Fitting a nanobody to a mixed polar and nonpolar site on a pigeon pea protein

A surface that mixes greasy side chains with charges and exposed backbone poses an awkward problem: a binder has to cover the nonpolar parts without leaving buried polar groups unpartnered. Here that surface lies across helices and loops of the retrotransposon Copia-like N-terminal domain-containing protein from Cajanus cajan, and the binder is a nanobody. All structures and binding effects below are predicted, and none is measured.

Target sequence: MNSSPPSPPPPPIHANPVNTVPPKNLPPNSHLSLTFSHTISEKLDTKNYLLWCQQVEPVIKGHRLHHYLVNPQIPQKFATLANRDAGRISESYLAWEQQDQLLLSWLQSSMSKDMLTRVIGCKSSFQLWDKIHSYFHSHMNAKARQLRNELRSTTLENMSISEYVL

Starting nanobody: QVQLQESGGGLVQAGGSLRLSCAASGSIFIMSTMGWYRQAPGKQRELVAHSFESGYTYYADSVKGRFTISRDNAKNTVYLQMNSLKPEDTAVYYCNARRYDASLNLYEYWGQGTQVTVSS

Here is the predicted structure of the unmutated complex.
Amino acid sequence: MNSSPPSPPPPPIHANPVNTVPPKNLPPNSHLSLTFSHTISEKLDTKNYLLWCQQVEPVIKGHRLHHYLVNPQIPQKFATLANRDAGRISESYLAWEQQDQLLLSWLQSSMSKDMLTRVIGCKSSFQLWDKIHSYFHSHMNAKARQLRNELRSTTLENMSISEYVL
Amino acid sequence: QVQLQESGGGLVQAGGSLRLSCAASGSIFIMSTMGWYRQAPGKQRELVAHSFESGYTYYADSVKGRFTISRDNAKNTVYLQMNSLKPEDTAVYYCNARRYDASLNLYEYWGQGTQVTVSS
């Protein structure tokens, strides 16, 4: 029985795994993104947090690194006690560390010097990410309280407190 | 000594809602990312949602838009509001508190879990 169908095209790189609605438990992507080609032209400062977030998050998601920031799963540094005693660091930890440090360096390059001095001591990208958001969350809460105090009149009862713009 | 205590689990029909609560000691709560994980029978424990100390929140794709995590800092309590529940949401739900120190040492605490069962 002879069949000569054309060779199927190779599957798309981004094809979902076979056989079901894809599970969310896909293996971690093992590729490295060594260089971020996108430069954030306006560095993070005290006045542009929301704009900065809108610009950096798509870049991070495009490199498939958002999970380093929002759900870090740091591999075991030593696969066994014998490896720990011998000082042999696991390949998965080294790969994680290389990518994490490139992301950290890129995030820092997107920040003003003043902002960098406010978040000193971060050794990983998720620590930096958390400190940035913590800083602005505190300042936005303080600013919201100040704005409410300045807007104490009957006309203010008709305004939305949740908006940043007055 | 109980450091994290979940409550609010139970049986609910598909499409229904439940609200889980997790009470934490103040020293654990203040410095931690609070989270909810779940484990269905025969499956690995999976992340459902995180509420970061910063106020930033994260959701697994399977629950995004249906579940909401929130914190009450005055009560040292984190909540998981679960709407539009599906039978696949059936699991034991665990409260989690985690913090990495400056040297990347993990400090992590788990509750005992609360059963959520969604009938079809």

Numbering is sequential along each chain, not an antibody scheme. Edited residues belong to the nanobody, and the residues they touch belong to the target. Each design is compared with the incumbent, the best so far, which is initially the starting nanobody.

The first design is Y100K, in CDR3, where Tyr100 rests against Ile74 and Phe126. The prediction is a worse binder. No reliable pose emerges, probably because a charged lysine suits those nonpolar neighbors poorly.

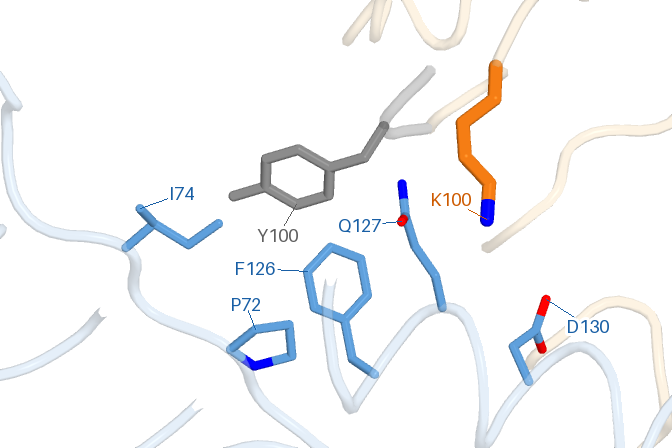
Y100K on the incumbent's pose near target Ile74 and Phe126, with the old side chain gray, the new one orange and target residues blue. Here and below, any dashes link polar atoms that lie close in one sampled model; the text counts only contacts that most of the models share.

Next is Y56N/D101S. Tyr56 in CDR2 hydrogen bonds to Glu57 and lies against His133, while Asp101 in CDR3 grazes Gln127. With these edits, the predicted verdict is impairment. The binding geometry becomes uncertain. Asparagine may lack tyrosine's reach, though either edit could be responsible.

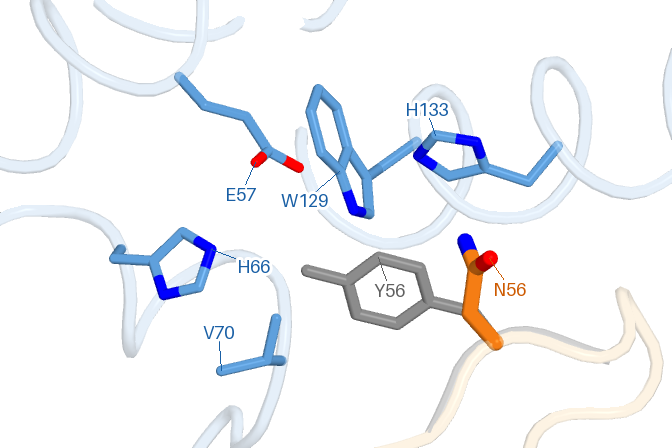
Y56N on the incumbent's pose, near target Glu57 and His133.

Y58E/S103D replaces CDR2's Tyr58, which covers Val70, and CDR3's Ser103, which has no lasting contact. In silico, the pair should lower affinity. The nanobody cannot be placed with confidence, perhaps because a carboxylate is poor cover for valine.

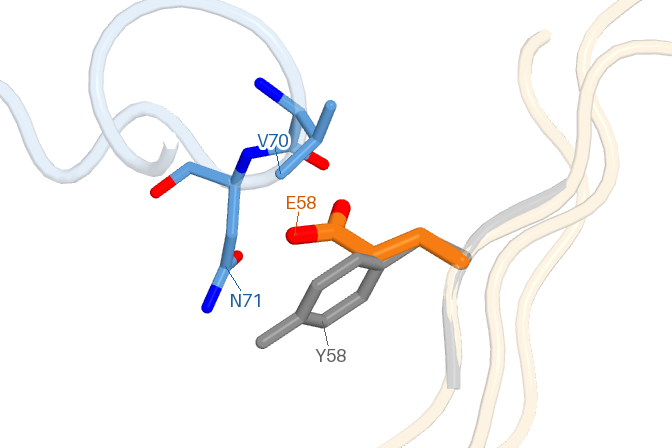
Y58E on the incumbent's pose, near target Val70 and Asn71.

Y58N/A102F removes the same ring from Val70 and enlarges Ala102, a CDR3 residue that brushes Lys123. The model gives a worse binder. Without a dependable pose, lost packing at 58 cannot be separated from added bulk at 102.

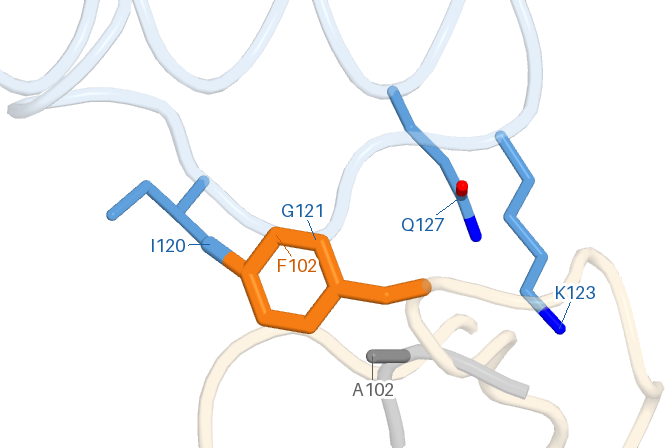
A102F near target Lys123 and Gln127.

S54N/A102Y again changes the alanine by Lys123, along with CDR2's Ser54, which hydrogen bonds to Asp130 and sits against His133 and Ser134. The computed verdict is impairment. The pose is unresolved, and either larger residue might crowd the target.

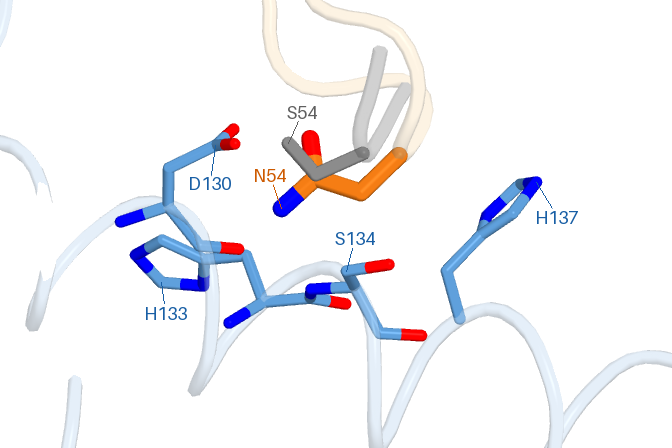
S54N on the incumbent's pose, near target Asp130, His133 and Ser134.

H50Y/F52L alters two CDR2 residues. His50 hydrogen bonds to the Val70 backbone and touches Asn71, and Phe52 leans on Val70. In silico, affinity should fall. No convincing complex forms, so a tight fit for tyrosine is only a guess.

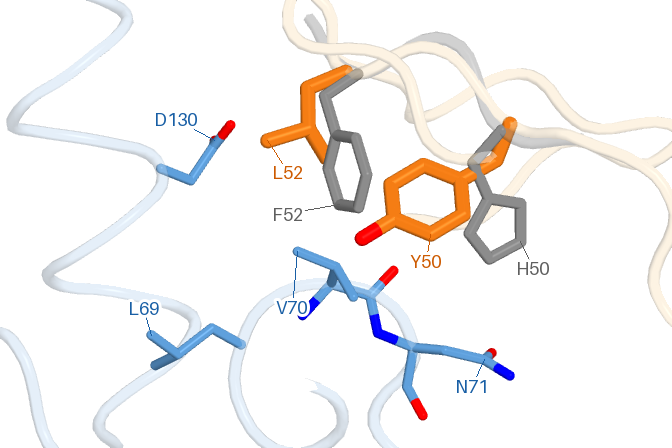
H50Y/F52L on the incumbent's pose, near target Val70 and Asn71.

S54K/Y100L changes the serine bonded to Asp130 and the tyrosine on Ile74 and Phe126. The result is a worse predicted binder. Its placement is unreliable, and since leucine remains nonpolar, the long lysine is a reasonable but unproven suspect.

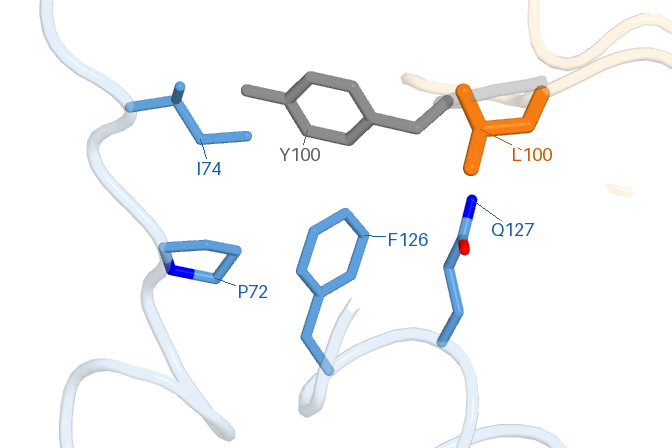
Y100L on the incumbent's pose, near target Ile74 and Phe126.

Y100I/A102D changes that same tyrosine and the alanine that skims Lys123. If both are introduced, the predicted verdict is improvement, and this design becomes the incumbent. In a shifted pose, Ile100 keeps Ile74 and Phe126, Asp102 makes a backbone hydrogen bond with Lys123, and nanobody Arg98 reaches Asn71. A compact nonpolar residue may let CDR3 settle better, but neither edit is tested alone.

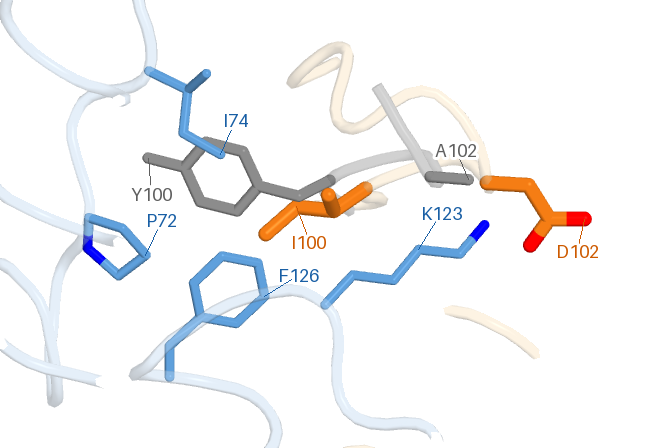
Y100I/A102D near target Ile74, Lys123 and Phe126, with the old binder laid onto the new pose.

H50L replaces the histidine that hydrogen bonds to the Val70 backbone. In silico, it should raise affinity, and it is carried forward. Leu50 nestles against Val70, the pose moves, and nanobody Ile100 gains Pro72. Nonpolar contact from a moderately sized side chain seems to be worth more here than the old hydrogen bond.

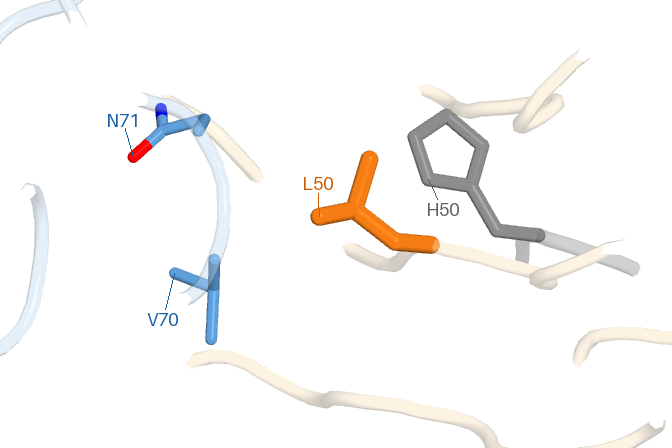
H50L near target Val70 and Asn71.

E108N changes a CDR3 glutamate that only grazes Pro6. The prediction is a worse binder. Asn108 just brushes Pro12, but the pose shifts: nanobody Arg98 trades Asn71 and its Pro72 backbone bond for a bond to the Val70 backbone, and Ile100 loses Pro72. Those losses may explain the result, though the contacts do not show why this edit causes them.

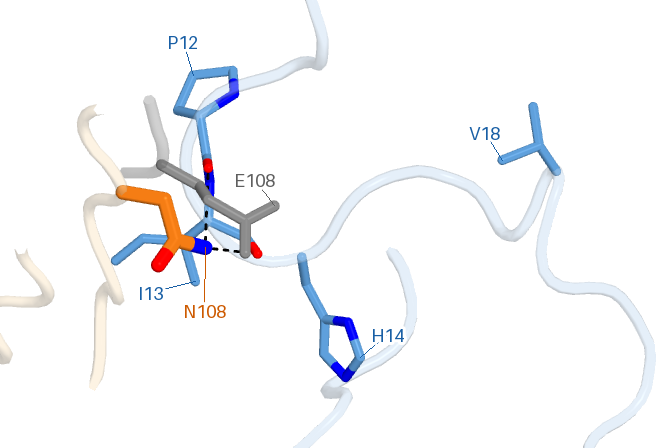
E108N near target Pro12 and His14.

Y58N/E108D changes the same peripheral glutamate and Tyr58, which now lies against His66 and Val70. The computed verdict is severe impairment. No trustworthy pose remains. Every design lacking Tyr58 fares worse, suggesting that its ring matters, although each carries a second edit.

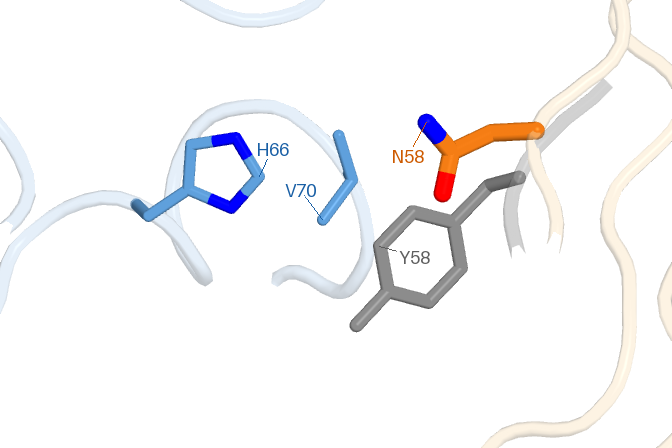
Y58N near target His66 and Val70.

L50F/D102I replaces the leucine on Val70 and the aspartate, now only lightly touching Lys123 and Gln127. In silico, affinity should drop sharply. The pose is uncertain. As with tyrosine earlier, a six-membered ring may be too bulky at 50, but the edit at 102 could also be responsible.

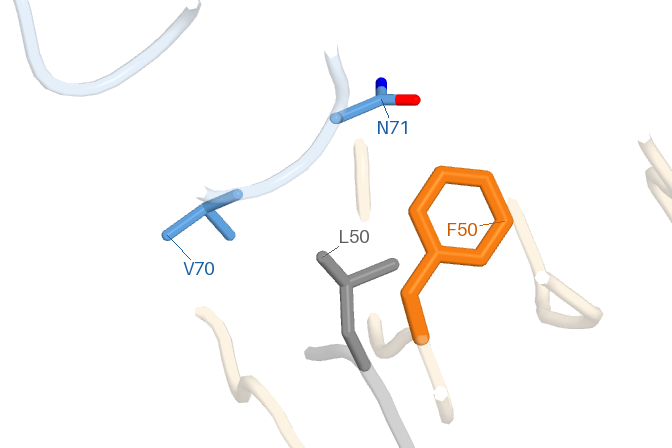
L50F near target Val70 and Asn71.

S54D changes the serine, which in this incumbent touches and hydrogen bonds to Ser134. The model gives a much worse binder. It finds no secure placement. Repulsion from nearby target Asp130 is plausible, but the earlier asparagine and lysine designs suggest that size may count too.

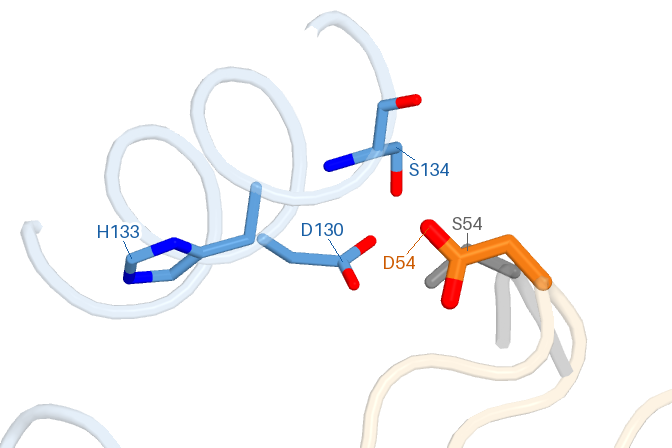
S54D on the incumbent's pose, near target Asp130 and Ser134.

F52Q/E53R replaces Phe52, on Val70, and its CDR2 neighbor Glu53, which has no stable partner. The predicted verdict is a large improvement, making this the incumbent. Gln52 hydrogen bonds to the backbone of Leu69 and Val70, and Arg53 forms a salt bridge with Asp130. As the pose shifts, nanobody Ser32 and Thr33 in CDR1 meet Phe126 and Leu50 adds Asn71, while nanobody Asp61 loses its salt bridge to target Lys61. Satisfying exposed backbone and reversing a charge that began close to Asp130 could both help, and their shares are unknown.

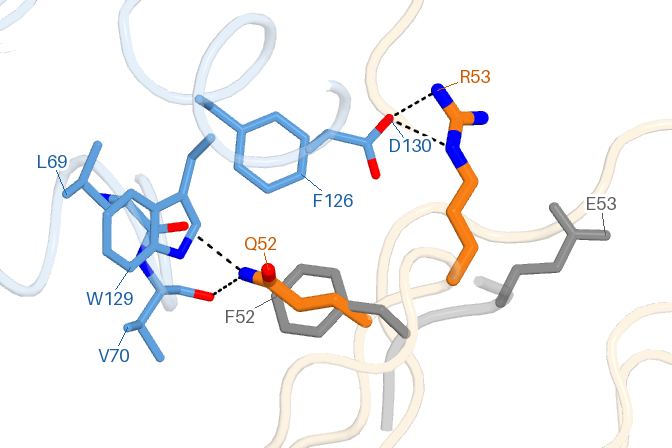
F52Q/E53R near target Leu69, Val70 and Asp130.

L106F enlarges a CDR3 leucine resting on His14. In silico, affinity should stay about the same, so the incumbent stands. Phe106 lies against Gln73 and Ile74. Nanobody Leu104 exchanges Trp96 for Ile74 and Lys123, and Tyr56 loses a hydrogen bond to His66. The gains and losses appear to cancel.

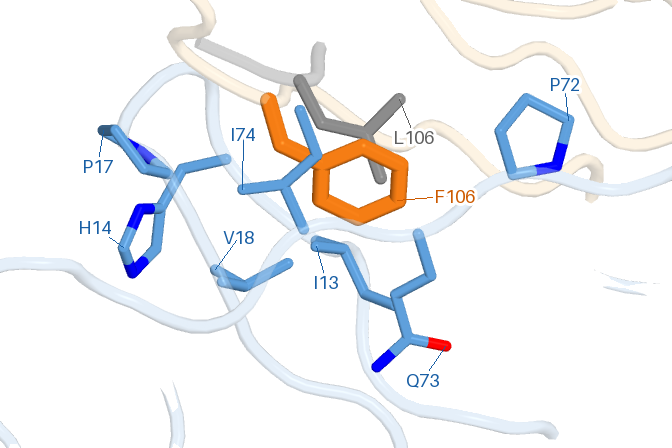
L106F near target His14, Gln73 and Ile74.

R53I/R98F removes the arginine paired with Asp130 and CDR3's Arg98, which lies along Asn71 and hydrogen bonds to it and to the Pro72 backbone. The prediction is a far worse binder. Ile53 finds no steady partner, while Phe98 contacts Asn71, Pro72 and Phe126. In the shifted pose, nanobody Leu47 gains Asn71, but CDR1 leaves Phe126 and Gln52 loses its Val70 bond. The new packing apparently cannot repay the lost polar interactions.

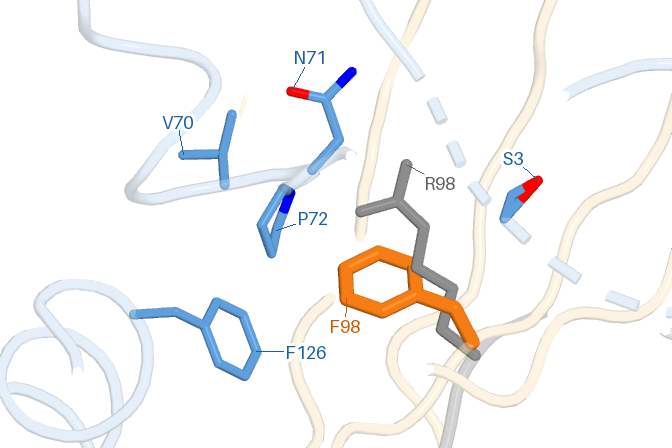
R98F near target Asn71, Pro72 and Phe126, with the old binder laid onto the new pose.

S54R/R98L changes Ser54, now against Asp130, His133 and Ser134, and the arginine bonded to Asn71 and Pro72. The computed verdict is severe impairment. No credible pose is found. Arginine may crowd position 54, and leucine cannot supply Arg98's side-chain hydrogen bonds.

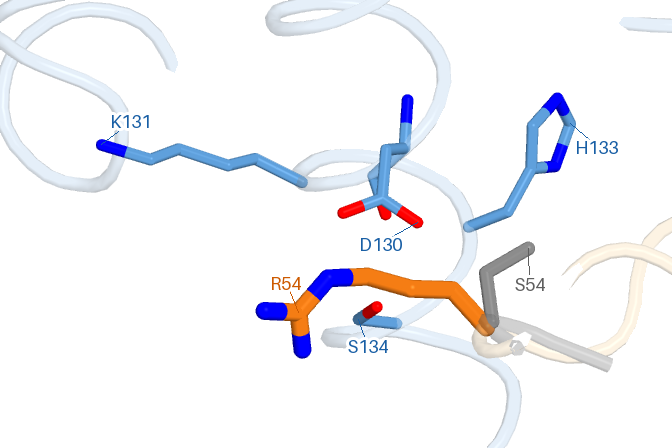
S54R on the incumbent's pose, near target Asp130, His133 and Ser134.

The best design overall carries H50L/F52Q/E53R/Y100I/A102D. It is predicted to bind far better than the start, with a confidently modelled interface.

Final nanobody: QVQLQESGGGLVQAGGSLRLSCAASGSIFIMSTMGWYRQAPGKQRELVALSQRSGYTYYADSVKGRFTISRDNAKNTVYLQMNSLKPEDTAVYYCNARRIDDSLNLYEYWGQGTQVTVSS

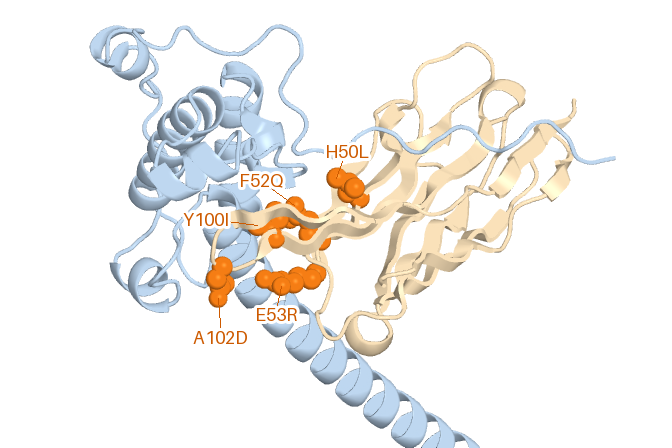
The final complex, target pale blue and nanobody pale orange, with side chains that differ from the start as orange spheres.

For this target, the predictions favor medium-sized nonpolar side chains on the greasy spots: nanobody Leu50 on Val70, and Ile100 against Pro72, Ile74 and Phe126. They favor hydrogen bond donors along the target's Leu69 to Pro72 stretch, supplied by Gln52 and Arg98, and a positive Arg53 opposite target Asp130. The nanobody's position 54 seems best left small, with Tyr56 spanning target Glu57, His66 and His133, and Tyr58 covering His66 and Val70. Nanobody Asp102 is favored beside target Lys123, Glu108 is worth keeping, and 106 accepts leucine or phenylalanine.

The predictions argue against lysine at nanobody position 100 and aspartate at 54. More tentatively, since the evidence comes from paired edits, they also disfavor other larger residues at 54, tyrosine or phenylalanine at 50 or 102, removing the rings at 56 and 58, and nonpolar replacements for Arg53 or Arg98.